# A helical minibinder against a Haloarculaceae resolvase domain

The starting design is a 78-residue minibinder with three helices, modelled mainly against the strands and loops of its target, the N-terminal domain of a resolvase from Haloarculaceae. All structures and binding outcomes here come from computational prediction, not from measurement.

Target sequence: MSHNRRIAVYLRRPVADGTERRQTSVLGRADTLRQQRLVDEVVVTYWNRLSTGVDPRETSEIEAMEQWATDSGCSLVPAFDRHDRHSAFTGEDSVVTLPVACVAYWEDDDLLGVYPHAGPCGHCTVADGLDRIEAALLSGEPLTLAKG

Starting design: SPLTADEREEADERRFARQFVAILDRVDALMEAGAPTEAKFRLLRQAEALAEEAGGGSLARLIQEYARRIERQEREQQ

A model of the two together, with the target as the first chain:
């Protein structure tokens, strides 16, 4: 049975015009993979510069990405940077910086890659991630190929 | 070596986050000290300006929670 292949694209708003052009390029790359039938869907979500934990869906998605990174021996720092804080008035608040663009690749309910990230062999950009996804899908090999 | 455009942007985001968190910590300190309500709101409005620059969302909701807590504290102090 074939997997449902989904690219989730997260884009930060507001951004400067030059940054917006980079975001458009990421969307164009992802949409090309969909048009080529390499992936089944592309889902776009817009997020702010920071996440504060008041949105349970956003919090759950960020936590899933962090778990993927831990399980893979990778780090989402510095693109994602978490500042845990405790307030006697509002309780535990986490403030997480969010990248200008992030790509998460899913097969069914399995999160298989998050970009950008820092791996054992160095920084892996969103563009690197899209290249790896494309190469894996064209070759039929699993996305878990070596990083770097 | 000099930072790339992406690295500079990420550093700017971390600086923004630390600034926002620092302001909220100062609001907490004023609330713990029982400072005048006006002083708490003046400081919270600085965080609100940062939240607007960032596009609102979850930051604005956290600011609203702080505003409610400050108002509750004022009523309890009367």

Helix 1 supplies most of the interface. At one end, its Asp6, Glu9 and Glu13 form salt bridges with a basic target patch of Arg12, Arg22 and Arg49. In the middle, its Phe16, Ala17 and Phe20 cover target Leu50, and farther along its Asp25 and Asp28 pair with target Arg85. Helix 2 meets target Arg49, while helix 3 runs from target Thr52 to Phe89 and Thr90. Each variant is made from the best design so far and compared with it.

## A54D/L62H

Binder Ala54, in helix 2, rests against target Arg49, and Leu62, in helix 3, against target Thr52. Replacing both is predicted to leave stability about the same, so the starting design stays. Asp54 hydrogen-bonds to the target's Arg49 backbone and His62 to target Asp93, but binder Gly56 and Leu59 lose contacts, which may offset the gains.

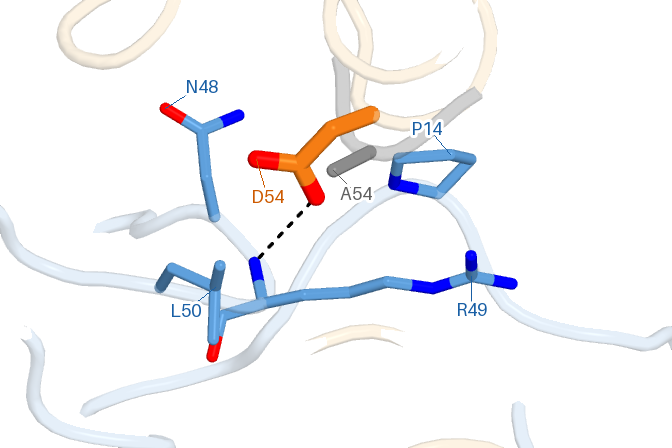
A54D beside target Asn48 and Arg49, with the old side chain in gray, the new one in orange and target residues in blue. The close-ups each come from a single predicted structure, whose polar contacts are dashed; the discussion ignores those that don't recur across predictions.

## E9L/M31V

In helix 1, Glu9 forms salt bridges with target Arg12 and Arg22, and Met31 touches target Phe89. The pair has little predicted effect and is not kept. Leu9 only grazes target Thr19 and Val100, while Val31 retains the aromatic contact. Neighboring binder acids may be enough to hold the basic patch.

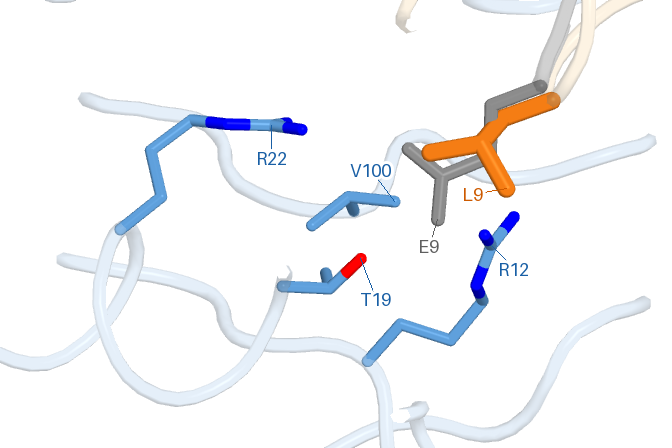
E9L with target Arg12, Thr19, Arg22 and Val100.

## R14M/Y66Q

Arg14 of helix 1 lies against target Asp81, and Tyr66 of helix 3 hydrogen-bonds to target Arg85 and Ser87. The variant is predicted to destabilize the complex and is dropped. Its placement is too uncertain to assign contacts. Glutamine may lack the reach of tyrosine, though losing a positive charge near the target aspartate could also matter.

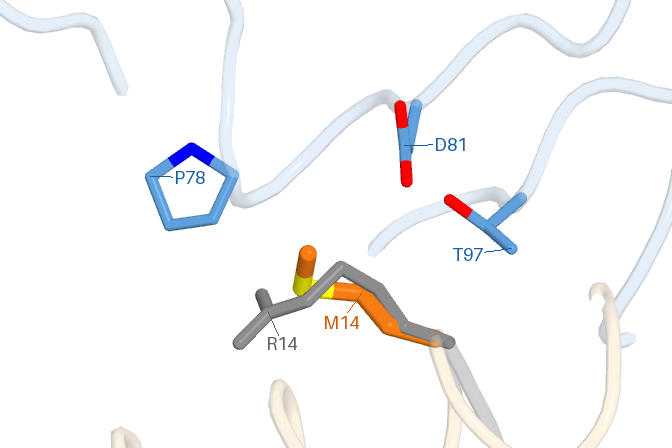
R14M with target Pro78, Asp81 and Thr97.

## F20Y/E53D

Binder Phe20 covers target Leu50, and Glu53 of helix 2 pairs with target Arg49. Predicted stability hardly moves, and neither substitution is retained. Tyr20 leans on target Val95, while the shorter Asp53 gives up the salt bridge, suggesting that this charge pair is dispensable.

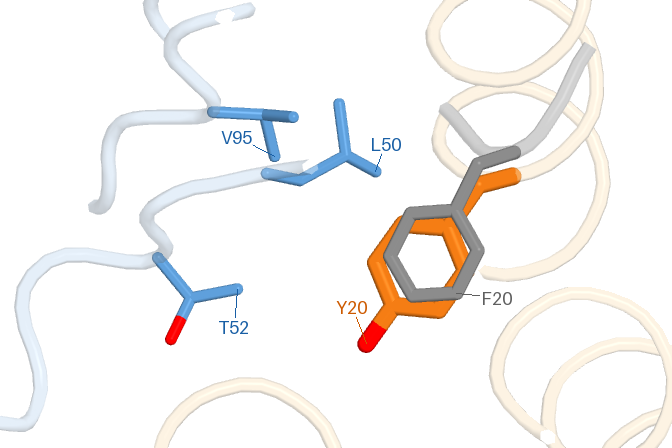
F20Y near target Leu50, Thr52 and Val95.

## M31Y/G55S

Binder Met31 contacts target Phe89, while Gly55, in the loop after helix 2, just brushes target Pro14 and Asn48. The complex is predicted to be about as stable as before, and the variant is set aside. Tyr31 spreads over target Ala88 and Phe89, but binder Glu13 loses its bridge to target Arg12, so gains and losses may cancel.

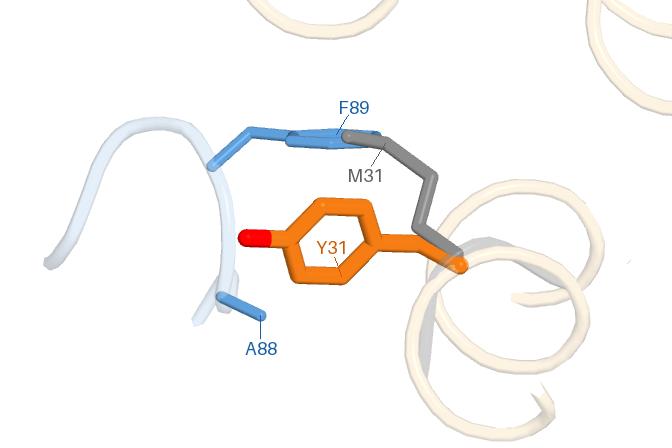
M31Y beside target Ala88 and Phe89, with the old binder overlaid on the new pose.

## M31F/E65F

Met31 in helix 1 and Glu65 in helix 3 touch target Phe89 and Thr90, respectively. Two phenylalanines are predicted to neither stabilize nor destabilize the complex, and are not kept. Both rings reach target Phe89, while binder Ser58 loses a backbone hydrogen bond to target Thr52. More aromatic surface around this target loop seems to offer little net benefit.

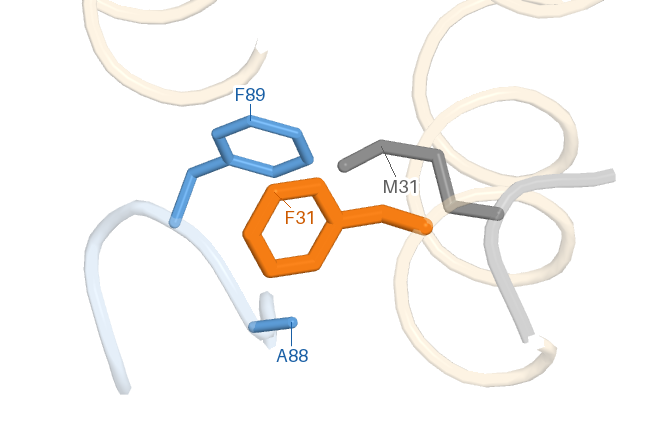
M31F next to target Ala88 and Phe89.

## A17I/R61Q

Ala17, midway along helix 1, sits against target Leu50, and Arg61 of helix 3 against target Val54. These substitutions are predicted to destabilize the complex and are discarded. No reliable arrangement emerges. The β-branched isoleucine may fit this helical site poorly, or the arginine may be missed, but the two effects cannot be separated.

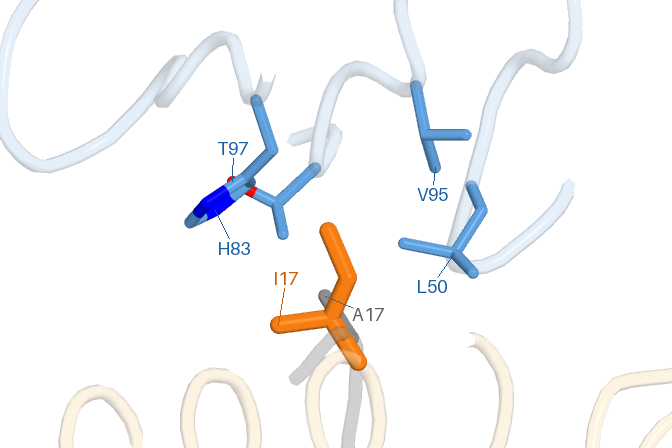
A17I among target Leu50, His83, Val95 and Thr97.

## R18G/S58V

Arg18 of helix 1 scarcely reaches target His83, whereas Ser58 of helix 3 hydrogen-bonds with target Thr52. The prediction is essentially unchanged, so the starting design remains. Val58 trades those bonds for packing against target Asn48, and Gly18 stays peripheral. A new hydrogen bond from binder Glu9 to the target's Ala16 backbone may help compensate.

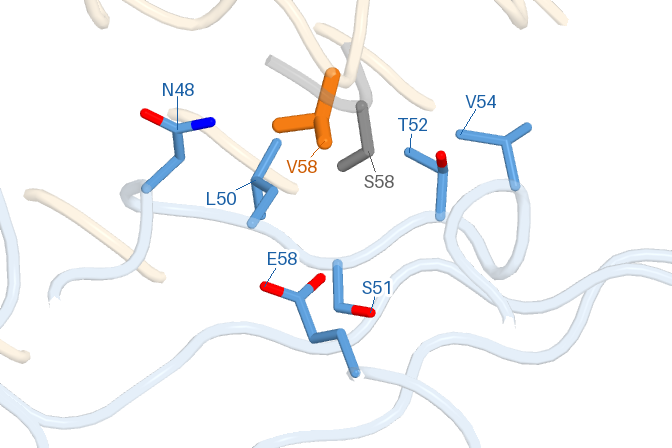
S58V with target Asn48, Leu50 and Thr52.

## E10R/D25N

On helix 1, Glu10 lies at the fringe of target Pro78 and Ala79, and Asp25 forms a salt bridge with target Arg85. The variant is predicted to be neutral and is not adopted. Arg10 settles against target Pro78, and Asn25 hydrogen-bonds to target Arg85, so an uncharged polar partner may suffice there.

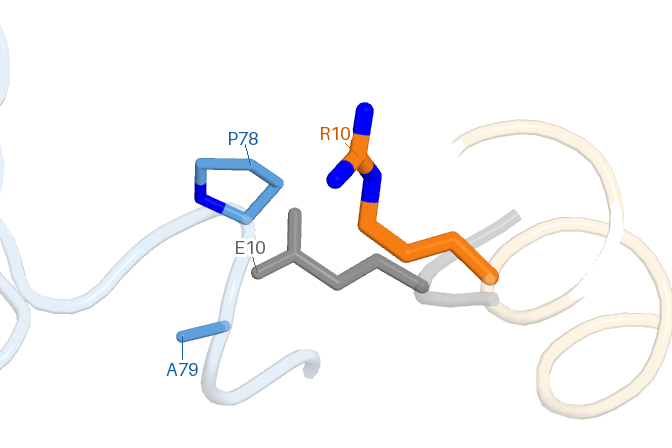
E10R beside target Pro78 and Ala79.

## F20L/Y66R

Binder Phe20 contacts target Leu50, and binder Tyr66 links target Arg85 and Ser87 while resting on Thr90. Changing them is predicted to destabilize the complex, so both stay as they were. The new contacts cannot be placed with confidence. Arginine would bring positive charge near target Arg85, and the decline with both Tyr66 replacements suggests that the tyrosine matters, although neither is made alone.

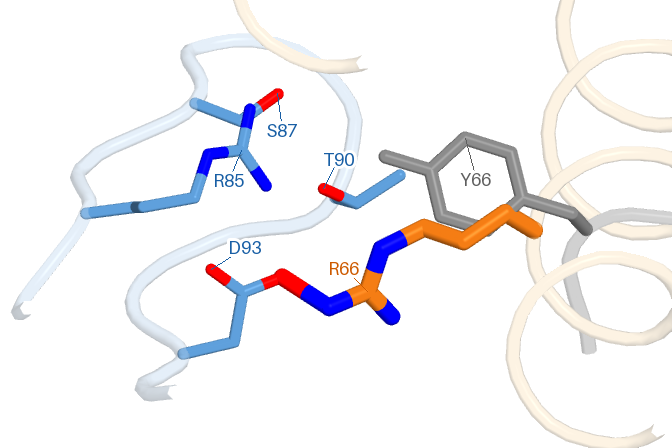
Y66R with target Arg85, Ser87, Thr90 and Asp93.

## A17W/L62Y

Binder Ala17 and Leu62 touch target Leu50 and Thr52, respectively. Enlarging both leaves predicted stability similar, and the variant is not carried forward. Trp17 spans target Leu50, His83, Val95 and Thr97, and Tyr62 reaches target Asp93. Binder Phe16 and Phe20 both come off target Leu50, so the tryptophan may displace about as much packing as it adds.

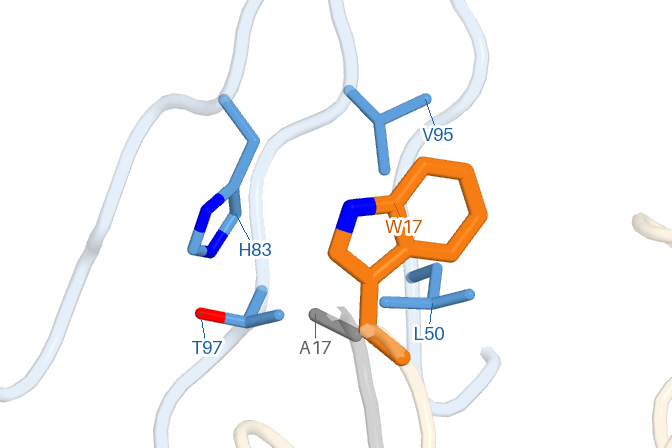
A17W among target Leu50, His83, Val95 and Thr97.

## E9T/D28H

Binder Glu9 pairs with target Arg12 and Arg22. Farther along helix 1, Asp28 forms a salt bridge with target Arg85 and a hydrogen bond with Ser87. The variant is predicted to destabilize the complex strongly and is rejected, with no dependable geometry to inspect. Since leucine is tolerated at position 9, losing Asp28 is the likelier cause, though threonine's weaker helix preference may contribute.

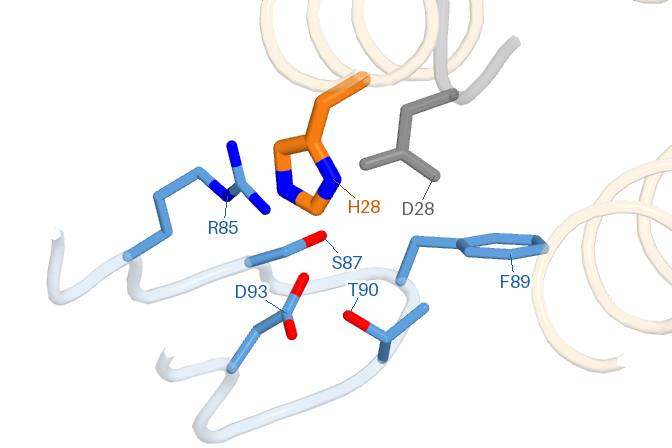
D28H near target Arg85, Ser87 and Phe89.

## L24E/E32I

In helix 1, Leu24 lies along target Arg85 and Glu32 against target Phe89. A large destabilization is predicted, and the pair is dropped. The binder's position is uncertain, so contacts cannot explain the result. One possibility is that glutamate removes nonpolar cover from the arginine while crowding negative charge beside binder Asp25 and Asp28.

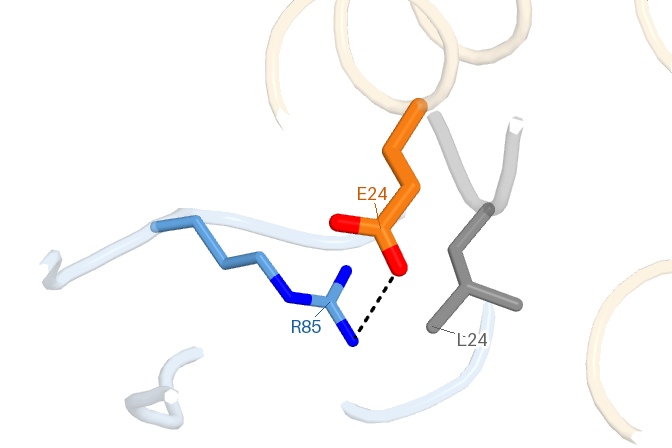
L24E beside target Arg85.

## E53W/L62H

Binder Glu53 bridges to target Arg49, and binder Leu62 meets target Thr52. Predicted stability is about level, leaving the starting design in place. Trp53 makes only glancing contact with the arginine, and His62 shifts to target Asp93. Again, the salt bridge from position 53 appears optional.

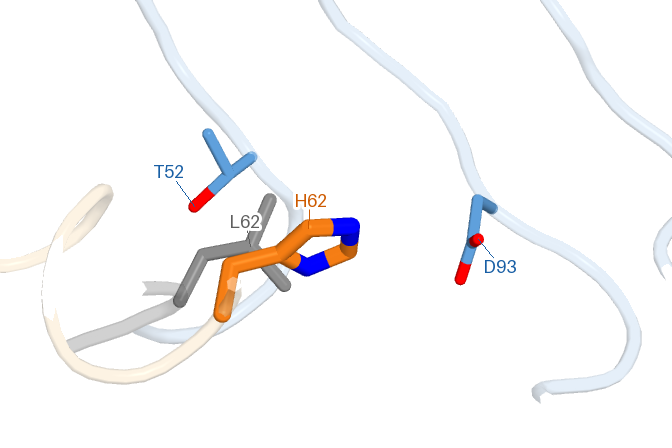
L62H with target Thr52 and Asp93.

## E13D/G56S

Glu13 of helix 1 forms salt bridges with target Arg12 and Arg49, and the backbone of binder loop residue Gly56 hydrogen-bonds to target Asn48. Together the substitutions are predicted to stabilize the complex strongly, and this becomes the best design so far.

Asp13 keeps both bridges and adds contact with target Thr97, while Ser56 only skims target Asn48. Binder Asp6 gains contacts with target Thr19 and Val100, though binder Phe16 and Ala17 lose some packing. The shorter acid may hold the arginines with less side-chain freedom, and serine may stiffen the loop, but neither can be credited alone.

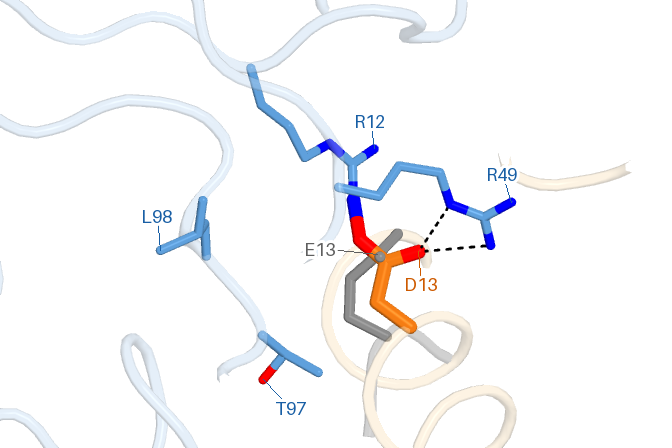
E13D with target Arg12, Arg49 and Thr97.

## A17G/L59A

With E13D/G56S in place, binder Ala17 has only marginal contact around target Leu50, while Leu59 of helix 3 presses against target Leu50 and Thr52. Trimming both is predicted to destabilize the complex greatly, and the variant is discarded. Its binding mode is unresolved. Glycine may weaken helix 1, and alanine probably leaves a gap in the hydrophobic center.

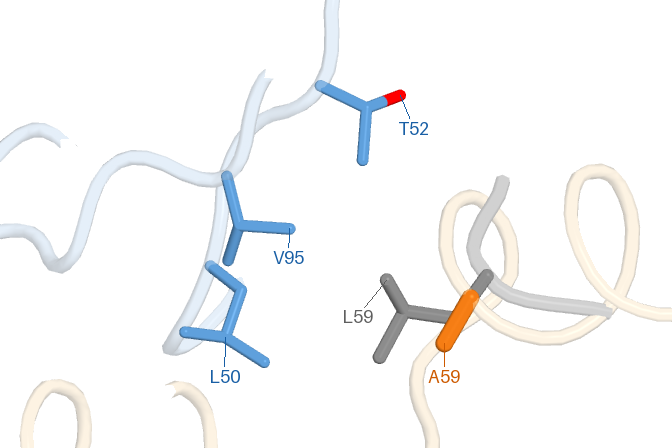
L59A overlaid on the earlier design's pose, with target Leu50, Thr52 and Val95.

## F16M/E65K

Phe16 of helix 1 rests on target Leu50, and Glu65 of helix 3 on target Thr90. This pair is predicted to stabilize the complex and joins E13D/G56S in the best design so far. Met16 keeps the leucine contact, and Lys65 adds a hydrogen bond to the target's Thr90 backbone. Binder Ser56 now bonds to the backbone of target Leu50. Flexible methionine may ease packing, and lysine can donate to a carbonyl where glutamate cannot, so either could contribute.

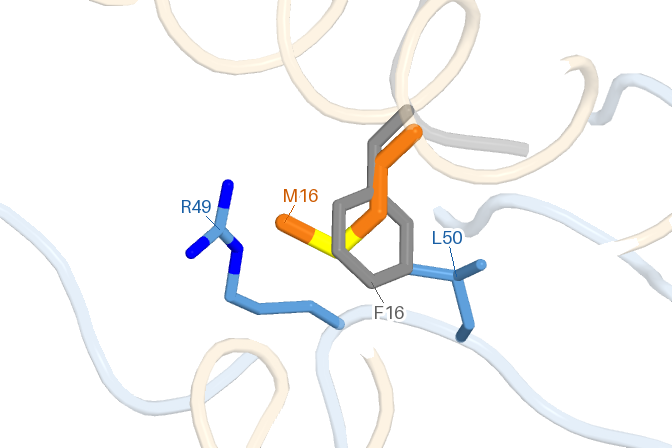
F16M beside target Arg49 and Leu50.

## F20V/R69A

Binder Phe20 now contacts target Val95. Arg69 of helix 3 lies across target Phe89 and Thr90, hydrogen-bonding to the backbone of the former. The smaller residues are predicted to stabilize the complex, and both are kept.

Neither Val20 nor Ala69 makes much contact, so their own interactions do not explain the gain. Elsewhere, binder Ala54 gains a backbone-to-backbone hydrogen bond with target Arg49 and packing against Leu50, and binder Glu53 regains its salt bridge. Removing bulk may let helix 2 seat more closely.

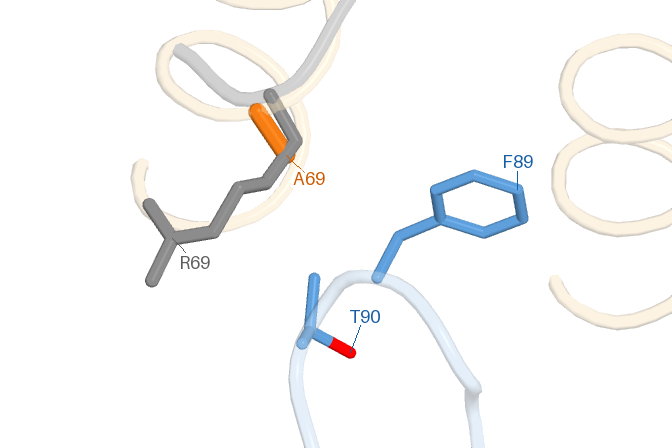
R69A near target Phe89 and Thr90.

## The final design

The best design overall carries E13D/F16M/F20V/G56S/E65K/R69A. It is predicted to form a much more stable complex than the starting design, and its interface is modelled with confidence.

Final sequence: SPLTADEREEADDRRMARQVVAILDRVDALMEAGAPTEAKFRLLRQAEALAEEAGSGSLARLIQKYARAIERQEREQQ

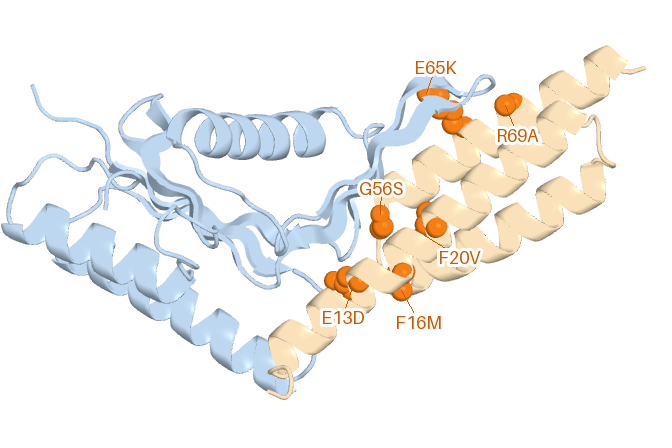
The final complex, with the target in pale blue, the binder in pale orange and side chains that differ from the start as orange spheres.

## What this target wants from a binder

The predictions favor acidic residues at both ends of helix 1. At one end, binder Asp6, Glu9 and Asp13 engage target Arg12, Arg22 and Arg49, with aspartate at 13 favored alongside serine at loop position 56. At the other, binder Asp28 joins Tyr66 of helix 3 in holding target Arg85 and Ser87, supported by nonpolar binder Leu24.

Between these sites, the favored design has moderately sized hydrophobic residues, Met16, Val20, Val21 and Leu59, near target Leu50, Thr52 and Val95. Binder residues 54 to 58 make backbone-mediated hydrogen bonds along target Asn48 to Thr52, and binder Lys65 reaches the backbone of target Thr90, with a small residue at binder position 69.

Extra aromatic bulk at binder positions 17, 31, 53, 62 and 65 brings no predicted advantage, and the charge at 9, 25 or 53 appears individually expendable. The predictions argue against replacing binder Tyr66 or Asp28, putting an acid at 24, or shrinking 17 and 59 together. Because substitutions come in pairs, these preferences for single positions remain inferences.